# Mutating a minibinder against a Maribacter DUF7668 protein

The target is a DUF7668 domain-containing protein from Maribacter, and the sequence used here may be a single domain of it. The site combines a strand surface carrying aromatic, aliphatic and charged side chains with neighbouring loops and a helical flank. The binder is a helical miniprotein of 92 residues.

Target sequence: MIDNDMHQLAYNLNNELLDYINHRNLNKLNSNYGITSAMFEEIEEVINDVGVDLKKVGLKIKGGKLLDIWEFDELNGYGVEVDLITINGERTDLTLITELDKVGEGYKLEYRQLGVM

Starting binder: MKKKFIKRMKKLKERYPKKFELYINTMKDLMIKNNIKLGKGKITIEELLKVAKEFNEELEKKGLSKLLKEEAAFIAYLQSRYGPDFEKDFLK

Here is the predicted structure of the unmutated complex.
């Protein structure tokens, strides 16, 4: 069962990740989310493929019920999916997929995929 | 959940066929390395956990984005149950 605190944590961490992506904060992307420069090039490629120029407009979480979080069956962790729009409110077909893994008494968000789902 | 992962695999194969093949072959190689039967196999939970972890470690070495542990485990399950050519039956 996923409680409100877990939903809020997932929302906050995915927003932070998107902020670092929008600002090309490679140091924070690497240290906080394990995203290497090679992985970020892949992310930029995917964003460009759907017609979004990240240098001109950022991405944000689409509101409503598009943040999906679930606990894995018999595998430790939670999957998180968030649909994205541009900061200007324009639709994309992009979904950000991340994983919440328990580390000690807390959780760490790990980047997994960005793509058209 | 299985429908979601199948749908994602179909889109990955359509849009990024070389990357899709890297994912499939990476898991296939790990299954062989770990002596897990490809096709008509019954992979255990312990084996699923092991190869899902190793899969993401290998993807990182190759500069590829990792998959959800559950998604990696599903690929391993499909390769065990249906073989490495499972895509012909599931991803049409």
């Amino acid at each position: 069962m996923i409680d409100n605190d877990m939903h809020q944590l997932a929302y906050n961490l995915n927003n932070e990740l998107l902020d670092y992506i929008n600002h090309r904060n490679l140091n924070k992307l690497n240290s906080n989310y394990g995203i290497t420069s090679a992985m970020f090039e892949e992310i930029e490629e995917v964003i460009n493929d759907v017609g979004v120029d990240l240098k001109k407009v950022g991405l944000k979480i689409k509101g409503g019920k598009l943040l999906d979080i679930w606990e894995f069956d018999e595998l430790n962790g939670y999957g998180v999916e968030v649909d994205l729009i541009t900061i200007n409110g324009e639709r994309t077909d992009l979904t950000l997929i991340t994983e919440l893994d328990k580390v000690g008494e807390g959780y760490k968000l790990e980047y997994r995929q960005l793509g058209v789902m | 959940m299985k429908k979601k992962f199948i749908k994602r695999m179909k889109k990955l194969k359509e849009r990024y066929p070389k990357k899709f093949e890297l994912y499939i072959n990476t898991m296939k190689d790990l299954m062989i390395k770990n002596n897990i039967k490809l096709g008509k196999g019954k992979i255990t939970i312990e084996e699923l956990l092991k190869v899902a972890k190793e899969f993401n470690e290998e993807l990182e070495k190759k500069g590829l984005s990792k998959l959800l542990k559950e998604e990696a485990a599903f690929i391993a399950y499909l390769q065990s149950r249906y073989g490495p050519d499972f895509e012909k039956d599931f991803l049409k």

All structures and binding effects here are computed predictions, not experimental measurements.

At the start, binder residues 65 to 70, running from a loop into helix 4, lie across the site from target E42 to W70 and F72. Helix 1 presents K4 and R8 to acidic target residues. Each variant is made from the best design so far and compared with it.

## L68E/K69L

L68E/K69L brings a large predicted loss, and no reliable bound arrangement emerges. In the starting design, L68 rests against target W70, F72, I97 and E99, while K69 forms salt bridges with target E99 and D101. Putting an acid beside E99 and removing a compensating positive charge could both hurt, but their effects cannot be separated.

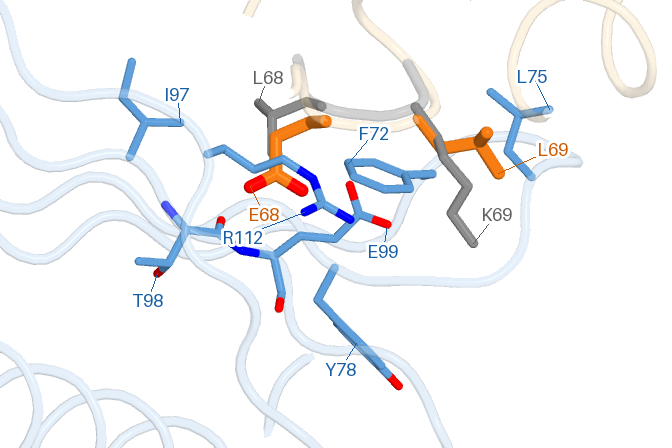
L68E/K69L laid onto the earlier design's pose near target F72, I97 and E99, with old side chains gray, new ones orange and target residues blue. The close-ups each come from a single predicted structure, whose polar contacts are dashed; the discussion ignores those that don't recur across predictions.

## L68Y

L68Y is predicted to weaken binding greatly. Tyrosine keeps the leucine's partners, reaches target G79, T98 and R112, and hydrogen bonds to the backbone of target V80 and T98. Binder R8, however, loses its salt bridge to target E81. The ring may be accommodated only by shifting the binder, so extra contacts need not mean a better fit.

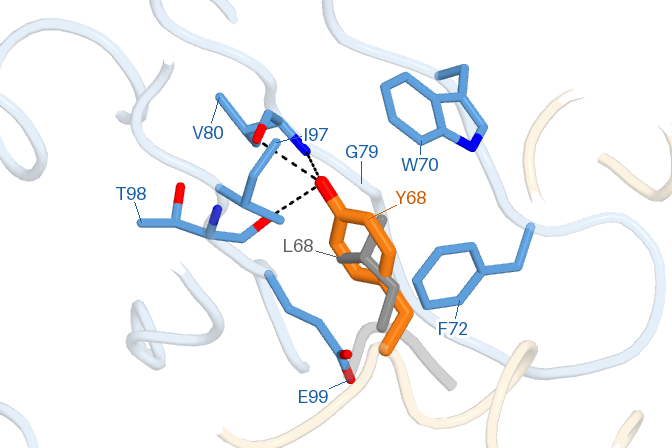
L68Y among target W70, F72, V80, I97 and T98.

## L67K

With L67K the modelled interface deteriorates sharply, leaving the binder without a dependable placement. L67 lies against target Q113, and its backbone hydrogen bonds to target R112. Lysine has the same backbone, so the likely trouble is lost leucine packing or a positive charge near that arginine.

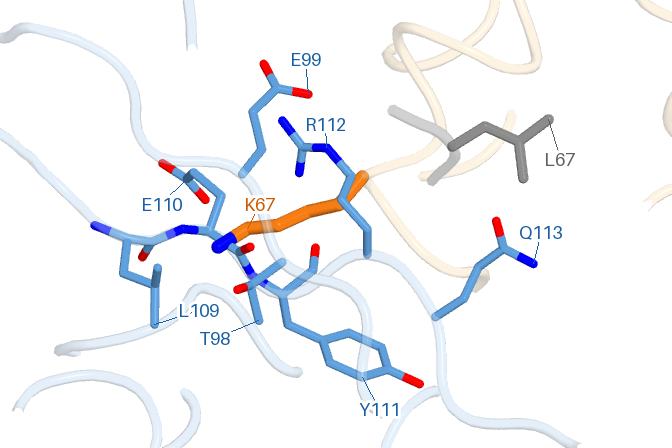
L67K laid onto the earlier design's pose, near target Y111, R112 and Q113.

## A73M

Predicted affinity increases with A73M. The alanine in helix 4 only grazes target L75, whereas methionine is long enough to pack against it, plausibly covering exposed hydrophobic surface. Binder L49 gives up its own contact with L75, while binder K4 gains one with target W70 and binder Y23 hydrogen bonds to target Q113. A73M is carried forward.

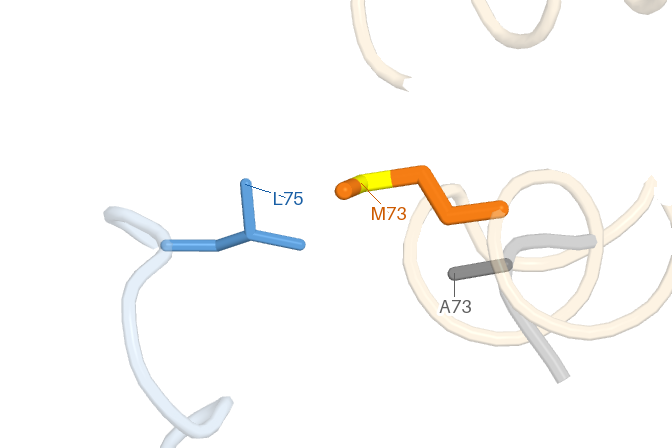
A73M beside target L75.

## S65M/L68A

The predicted effect of S65M/L68A is strongly negative. Methionine trades the serine's hydrogen bonds with target E42, Y111 and Q113 for packing on target M39, I43 and Y111. Alanine stays near target R112 and Q113 but no longer reaches W70, F72, I97 or E99. Either the broken polar network or the vacated hydrophobic patch could account for the result.

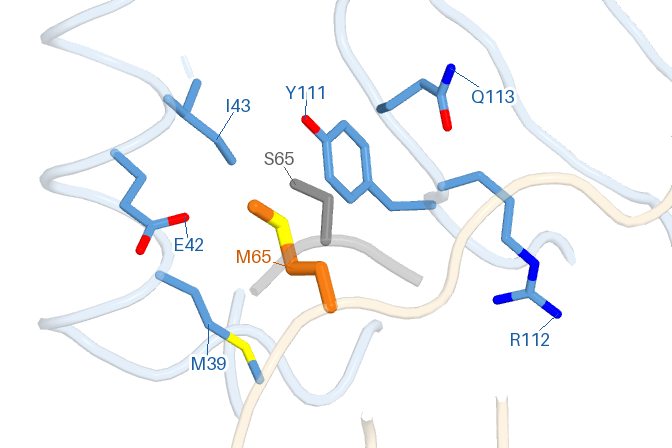
S65M with target M39, E42, I43 and Y111.

## S65I/K69L

S65I/K69L also gives a large predicted loss, with no trustworthy model of the complex. Isoleucine lacks the hydroxyl that S65 offers target E42 and Y111. Leucine cannot replace the lysine's salt bridges to target E99 and D101 or its hydrogen bond to the backbone of target N76. Both positions appear suited to polar groups, though neither is tested alone.

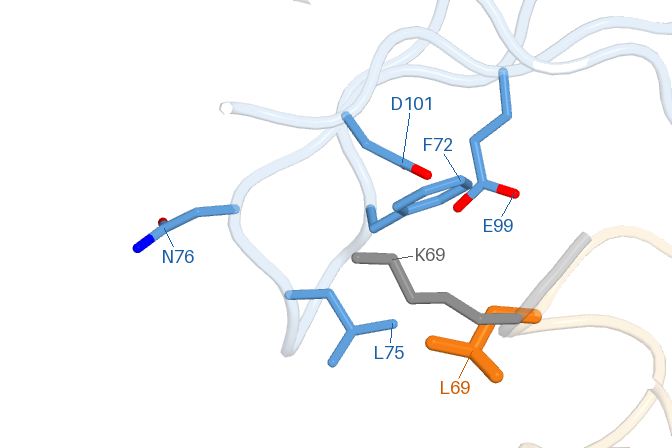
K69L near target F72, N76, E99 and D101.

## L64K

L64K is predicted to strengthen binding. Both leucine and lysine only brush target M39 and E42, so direct contacts do not explain the gain. A lysine may simply suit an exposed loop position facing an acidic target. Elsewhere, binder L49 returns to target L75, and binder E70 hydrogen bonds to the backbone of target D73, despite their like charges. The best design so far now carries L64K/A73M.

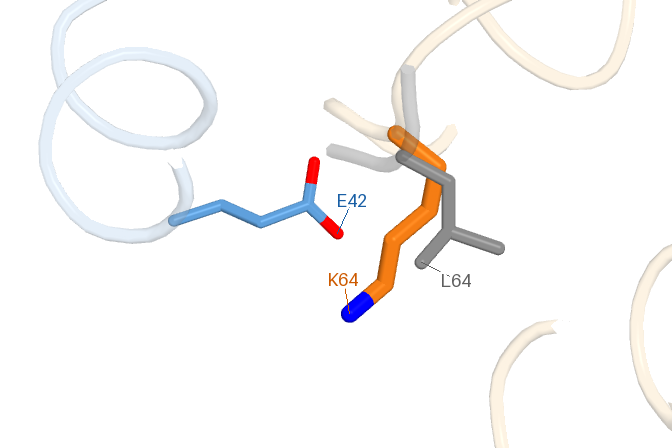
L64K near target E42.

## Y16K

Predicted affinity decreases with Y16K. In the best design so far, this loop tyrosine lies on target G115 and hydrogen bonds to the backbone of target V116. Lysine instead forms a salt bridge with target D49. An exposed ion pair is apparently a poor exchange for a ring seated against the target's C-terminal end.

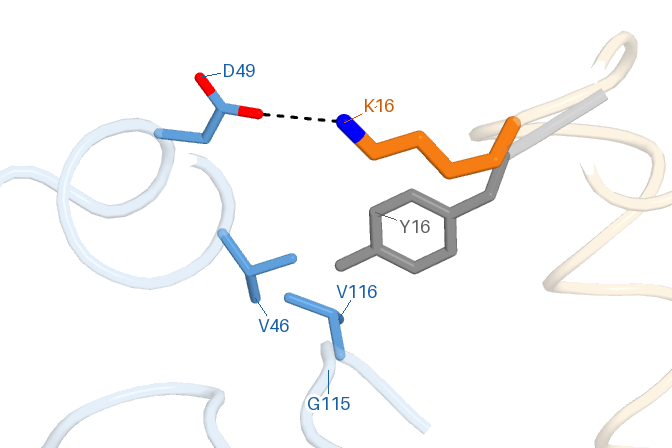
Y16K with target D49, G115 and V116.

## F5L

F5L leaves predicted binding essentially unchanged. Neither side chain at this helix 1 position makes a lasting contact with the target, which probably explains the tolerance. Binder L49 and E70 lose their contacts with target L75 and D73, respectively, at no evident cost. F5 is retained.

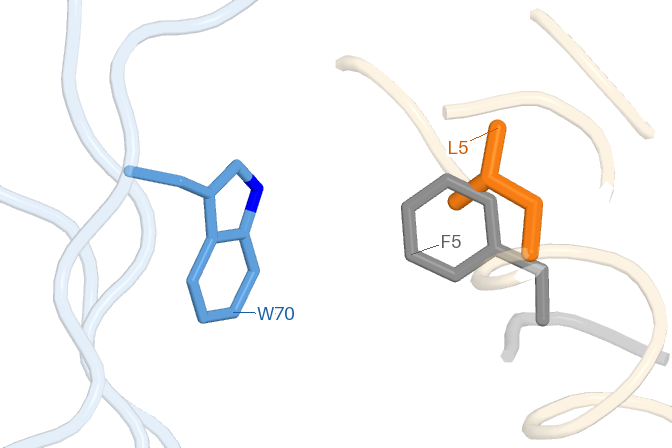
F5L with target W70.

## K4V/L67A

K4V/L67A is predicted to weaken binding severely, and the binder's position becomes uncertain. Valine cannot make the salt bridges from K4 to target D68 and E81, and it offers a shorter side chain to target W70. Alanine removes most of the side chain that meets target Q113. Either change could be responsible.

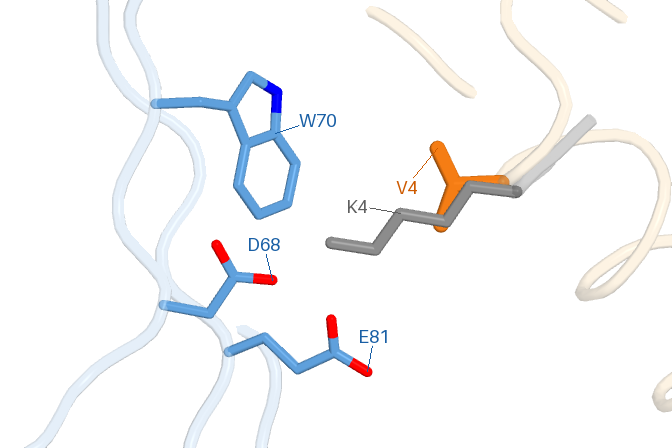
K4V laid onto the earlier design's pose, near target D68, W70 and E81.

## R8E

For R8E the predicted effect is strongly negative. R8 pairs with target E81 and packs on target I97, whereas glutamate sets a negative charge beside E81. Binder K4 also leaves target W70, and binder Y16 moves from target G115 and V116 to D49. Repulsion plausibly displaces this whole side of the binder.

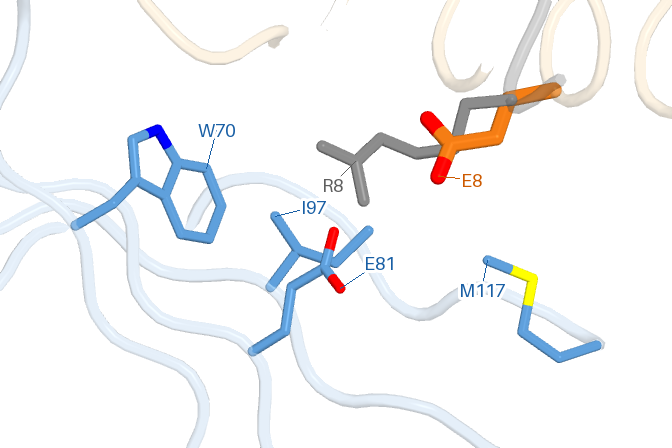
R8E with target W70, E81, I97 and M117.

## Y23R/L67I

The modelled interface deteriorates markedly with Y23R/L67I. Arginine in helix 2 preserves the tyrosine's hydrogen bond to target Q113. Isoleucine still touches Q113, but the backbone hydrogen bond from position 67 to target R112 is gone, as are binder Y16's contacts with target G115 and V116. Branching next to the backbone may distort the loop, although the arginine could contribute too.

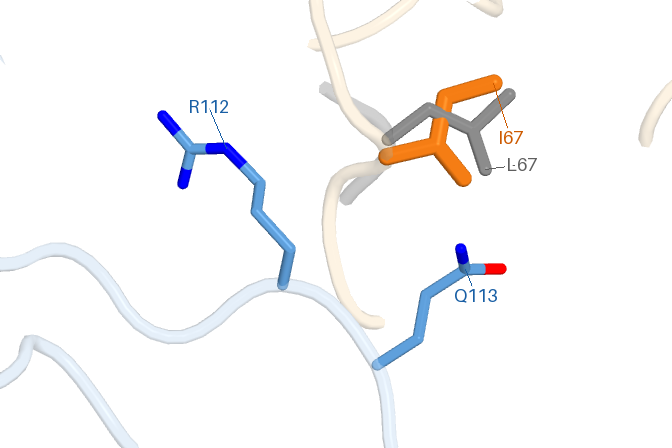
L67I beside target R112 and Q113.

## K4F/Y23R

K4F/Y23R produces a predicted loss. Phenylalanine packs on target W70 and E81 but forfeits the lysine's salt bridges to target D68 and E81. R23 again hydrogen bonds to target Q113, and binder Y16 again leaves target G115 and V116. Aromatic packing may not repay the missing charge, but the two mutations cannot be judged separately.

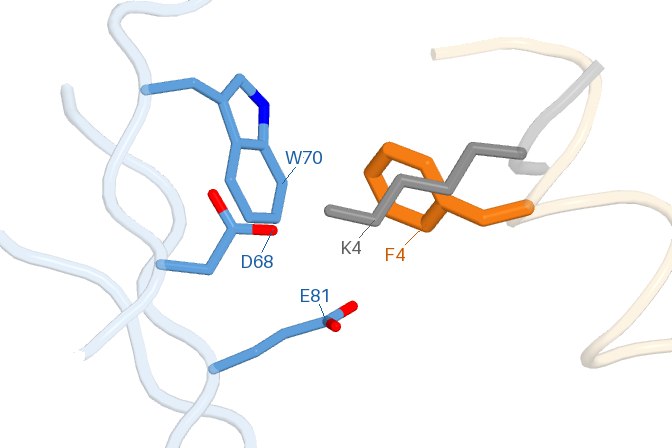
K4F with target D68, W70 and E81.

## M73A/F86W

The modelled interface improves with M73A/F86W. Restoring alanine leaves only a glancing contact with target L75, and neither aromatic residue at position 86, in helix 5, steadily touches the target. Binder E70 loses both its hydrogen bond and its like-charge approach to target D73. These contacts offer no clear explanation. Tryptophan might support the binder's fold, but the pair does not isolate its effect. Both mutations are kept, so the best design so far carries L64K/F86W.

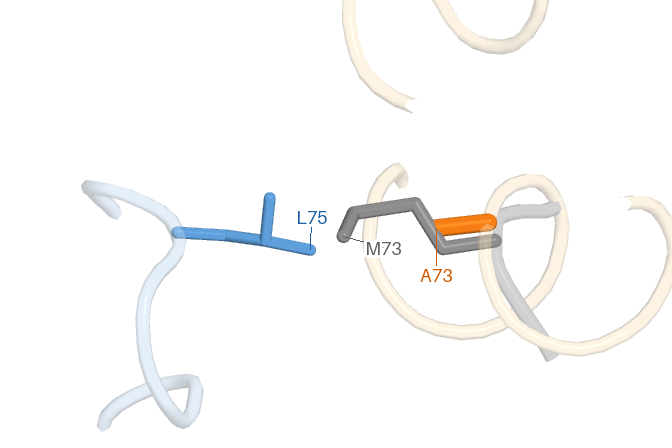
M73A beside target L75.

## L68S

Predicted affinity decreases steeply with L68S. Serine loses the leucine's contacts with target W70, F72 and I97 and only skims target E99 and R112. Taken with the tyrosine result and the paired alanine and glutamate variants, this suggests that the patch needs a nonpolar side chain of about leucine's size.

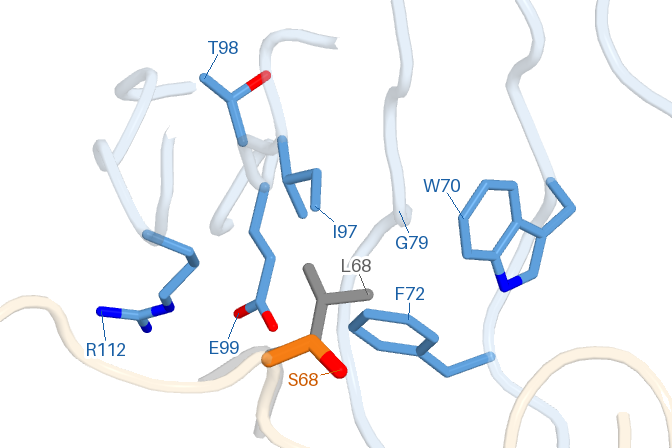
L68S facing target W70, F72, I97, E99 and R112.

## Q79L

Q79L is predicted to weaken binding. Neither residue at this helix 4 position has a persistent target contact, and binder E70 actually regains its hydrogen bond to the backbone of target D73. The interface does not account for the loss, which may arise within the binder.

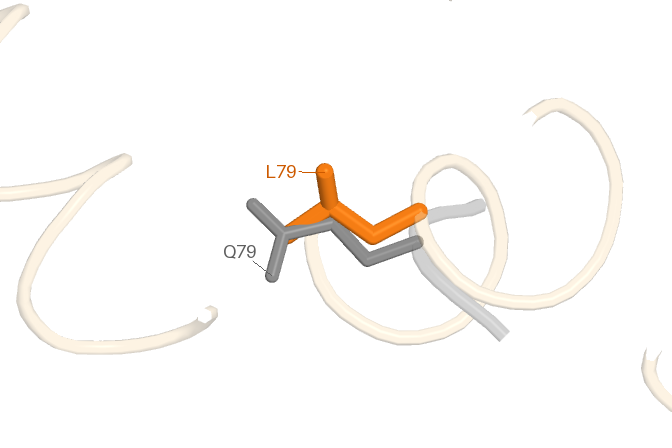
Q79L, with no target residue close enough to be drawn.

## G63I/K64N

G63I/K64N leads to a large predicted loss. G63 lightly touches target A38 and M39, while isoleucine grazes target E42 instead. Asparagine packs on target M39, but binder E60 loses that contact and binder Y16 leaves target G115 and V116. Glycine can adopt backbone angles that isoleucine cannot, so the loop may be strained, though the lysine's removal could also matter.

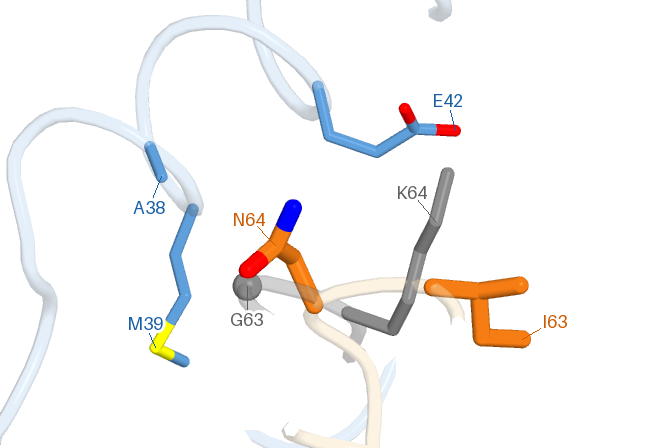
G63I/K64N near target A38, M39 and E42.

## G63L

With G63L alone, the predicted effect is again strongly negative. Leucine makes only a faint contact with target E42. Binder K64 now packs on E42, but binder K11 loses target M117 and binder Y16 loses target G115 and V116. Such distant changes suggest that a bulky residue here reshapes the loop and shifts the binder.

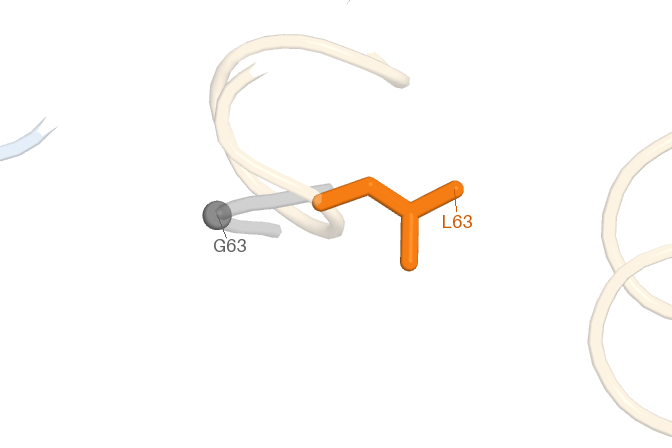
G63L, with the old binder laid onto the new pose and no target residue close enough to be drawn.

## The final design

The best design overall carries L64K/F86W, with position 73 back to alanine. Its interface is modelled with confidence, and it is predicted to bind much more strongly than the starting design, although neither new side chain makes a substantial target contact.

Final binder: MKKKFIKRMKKLKERYPKKFELYINTMKDLMIKNNIKLGKGKITIEELLKVAKEFNEELEKKGKSKLLKEEAAFIAYLQSRYGPDWEKDFLK

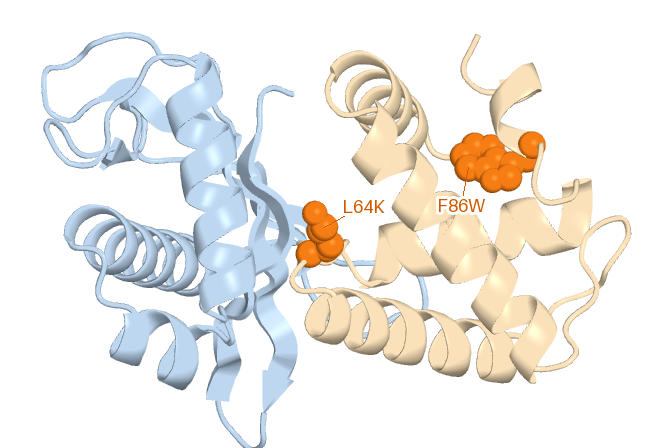
The final complex, with the target pale blue, the binder pale orange and the side chains that differ from the start as orange spheres.

## What this target wants from a binder

The predictions favor an interface built on binder residues 65 to 70. Leucine at 68 fits against target W70, F72 and I97, where both tyrosine and serine fare poorly. Leucine is also preferred at 67, packing on target Q113 while its backbone bonds to target R112. Evidence from paired mutations supports a small hydrogen-bonding serine at 65 for target E42, and lysine at 69 for target E99 and D101. Binder E70 hydrogen bonds to target W70 but is untested.

Around this centre, the models favor positive side chains at 4 and 8, facing the acidic patch of target D68 and E81, although R8 lacks a salt bridge in the final model. They also favor tyrosine at 16 against target G115 and V116, glycine at 63 and lysine at 64. Methionine at 73 helps in one background but is dispensable alongside W86.

The changes to avoid, on these predictions, are an acid near target E81, a lysine at 67, bulk at 63, and the replacement of polar groups at 65, 69 or 79 with hydrophobic ones.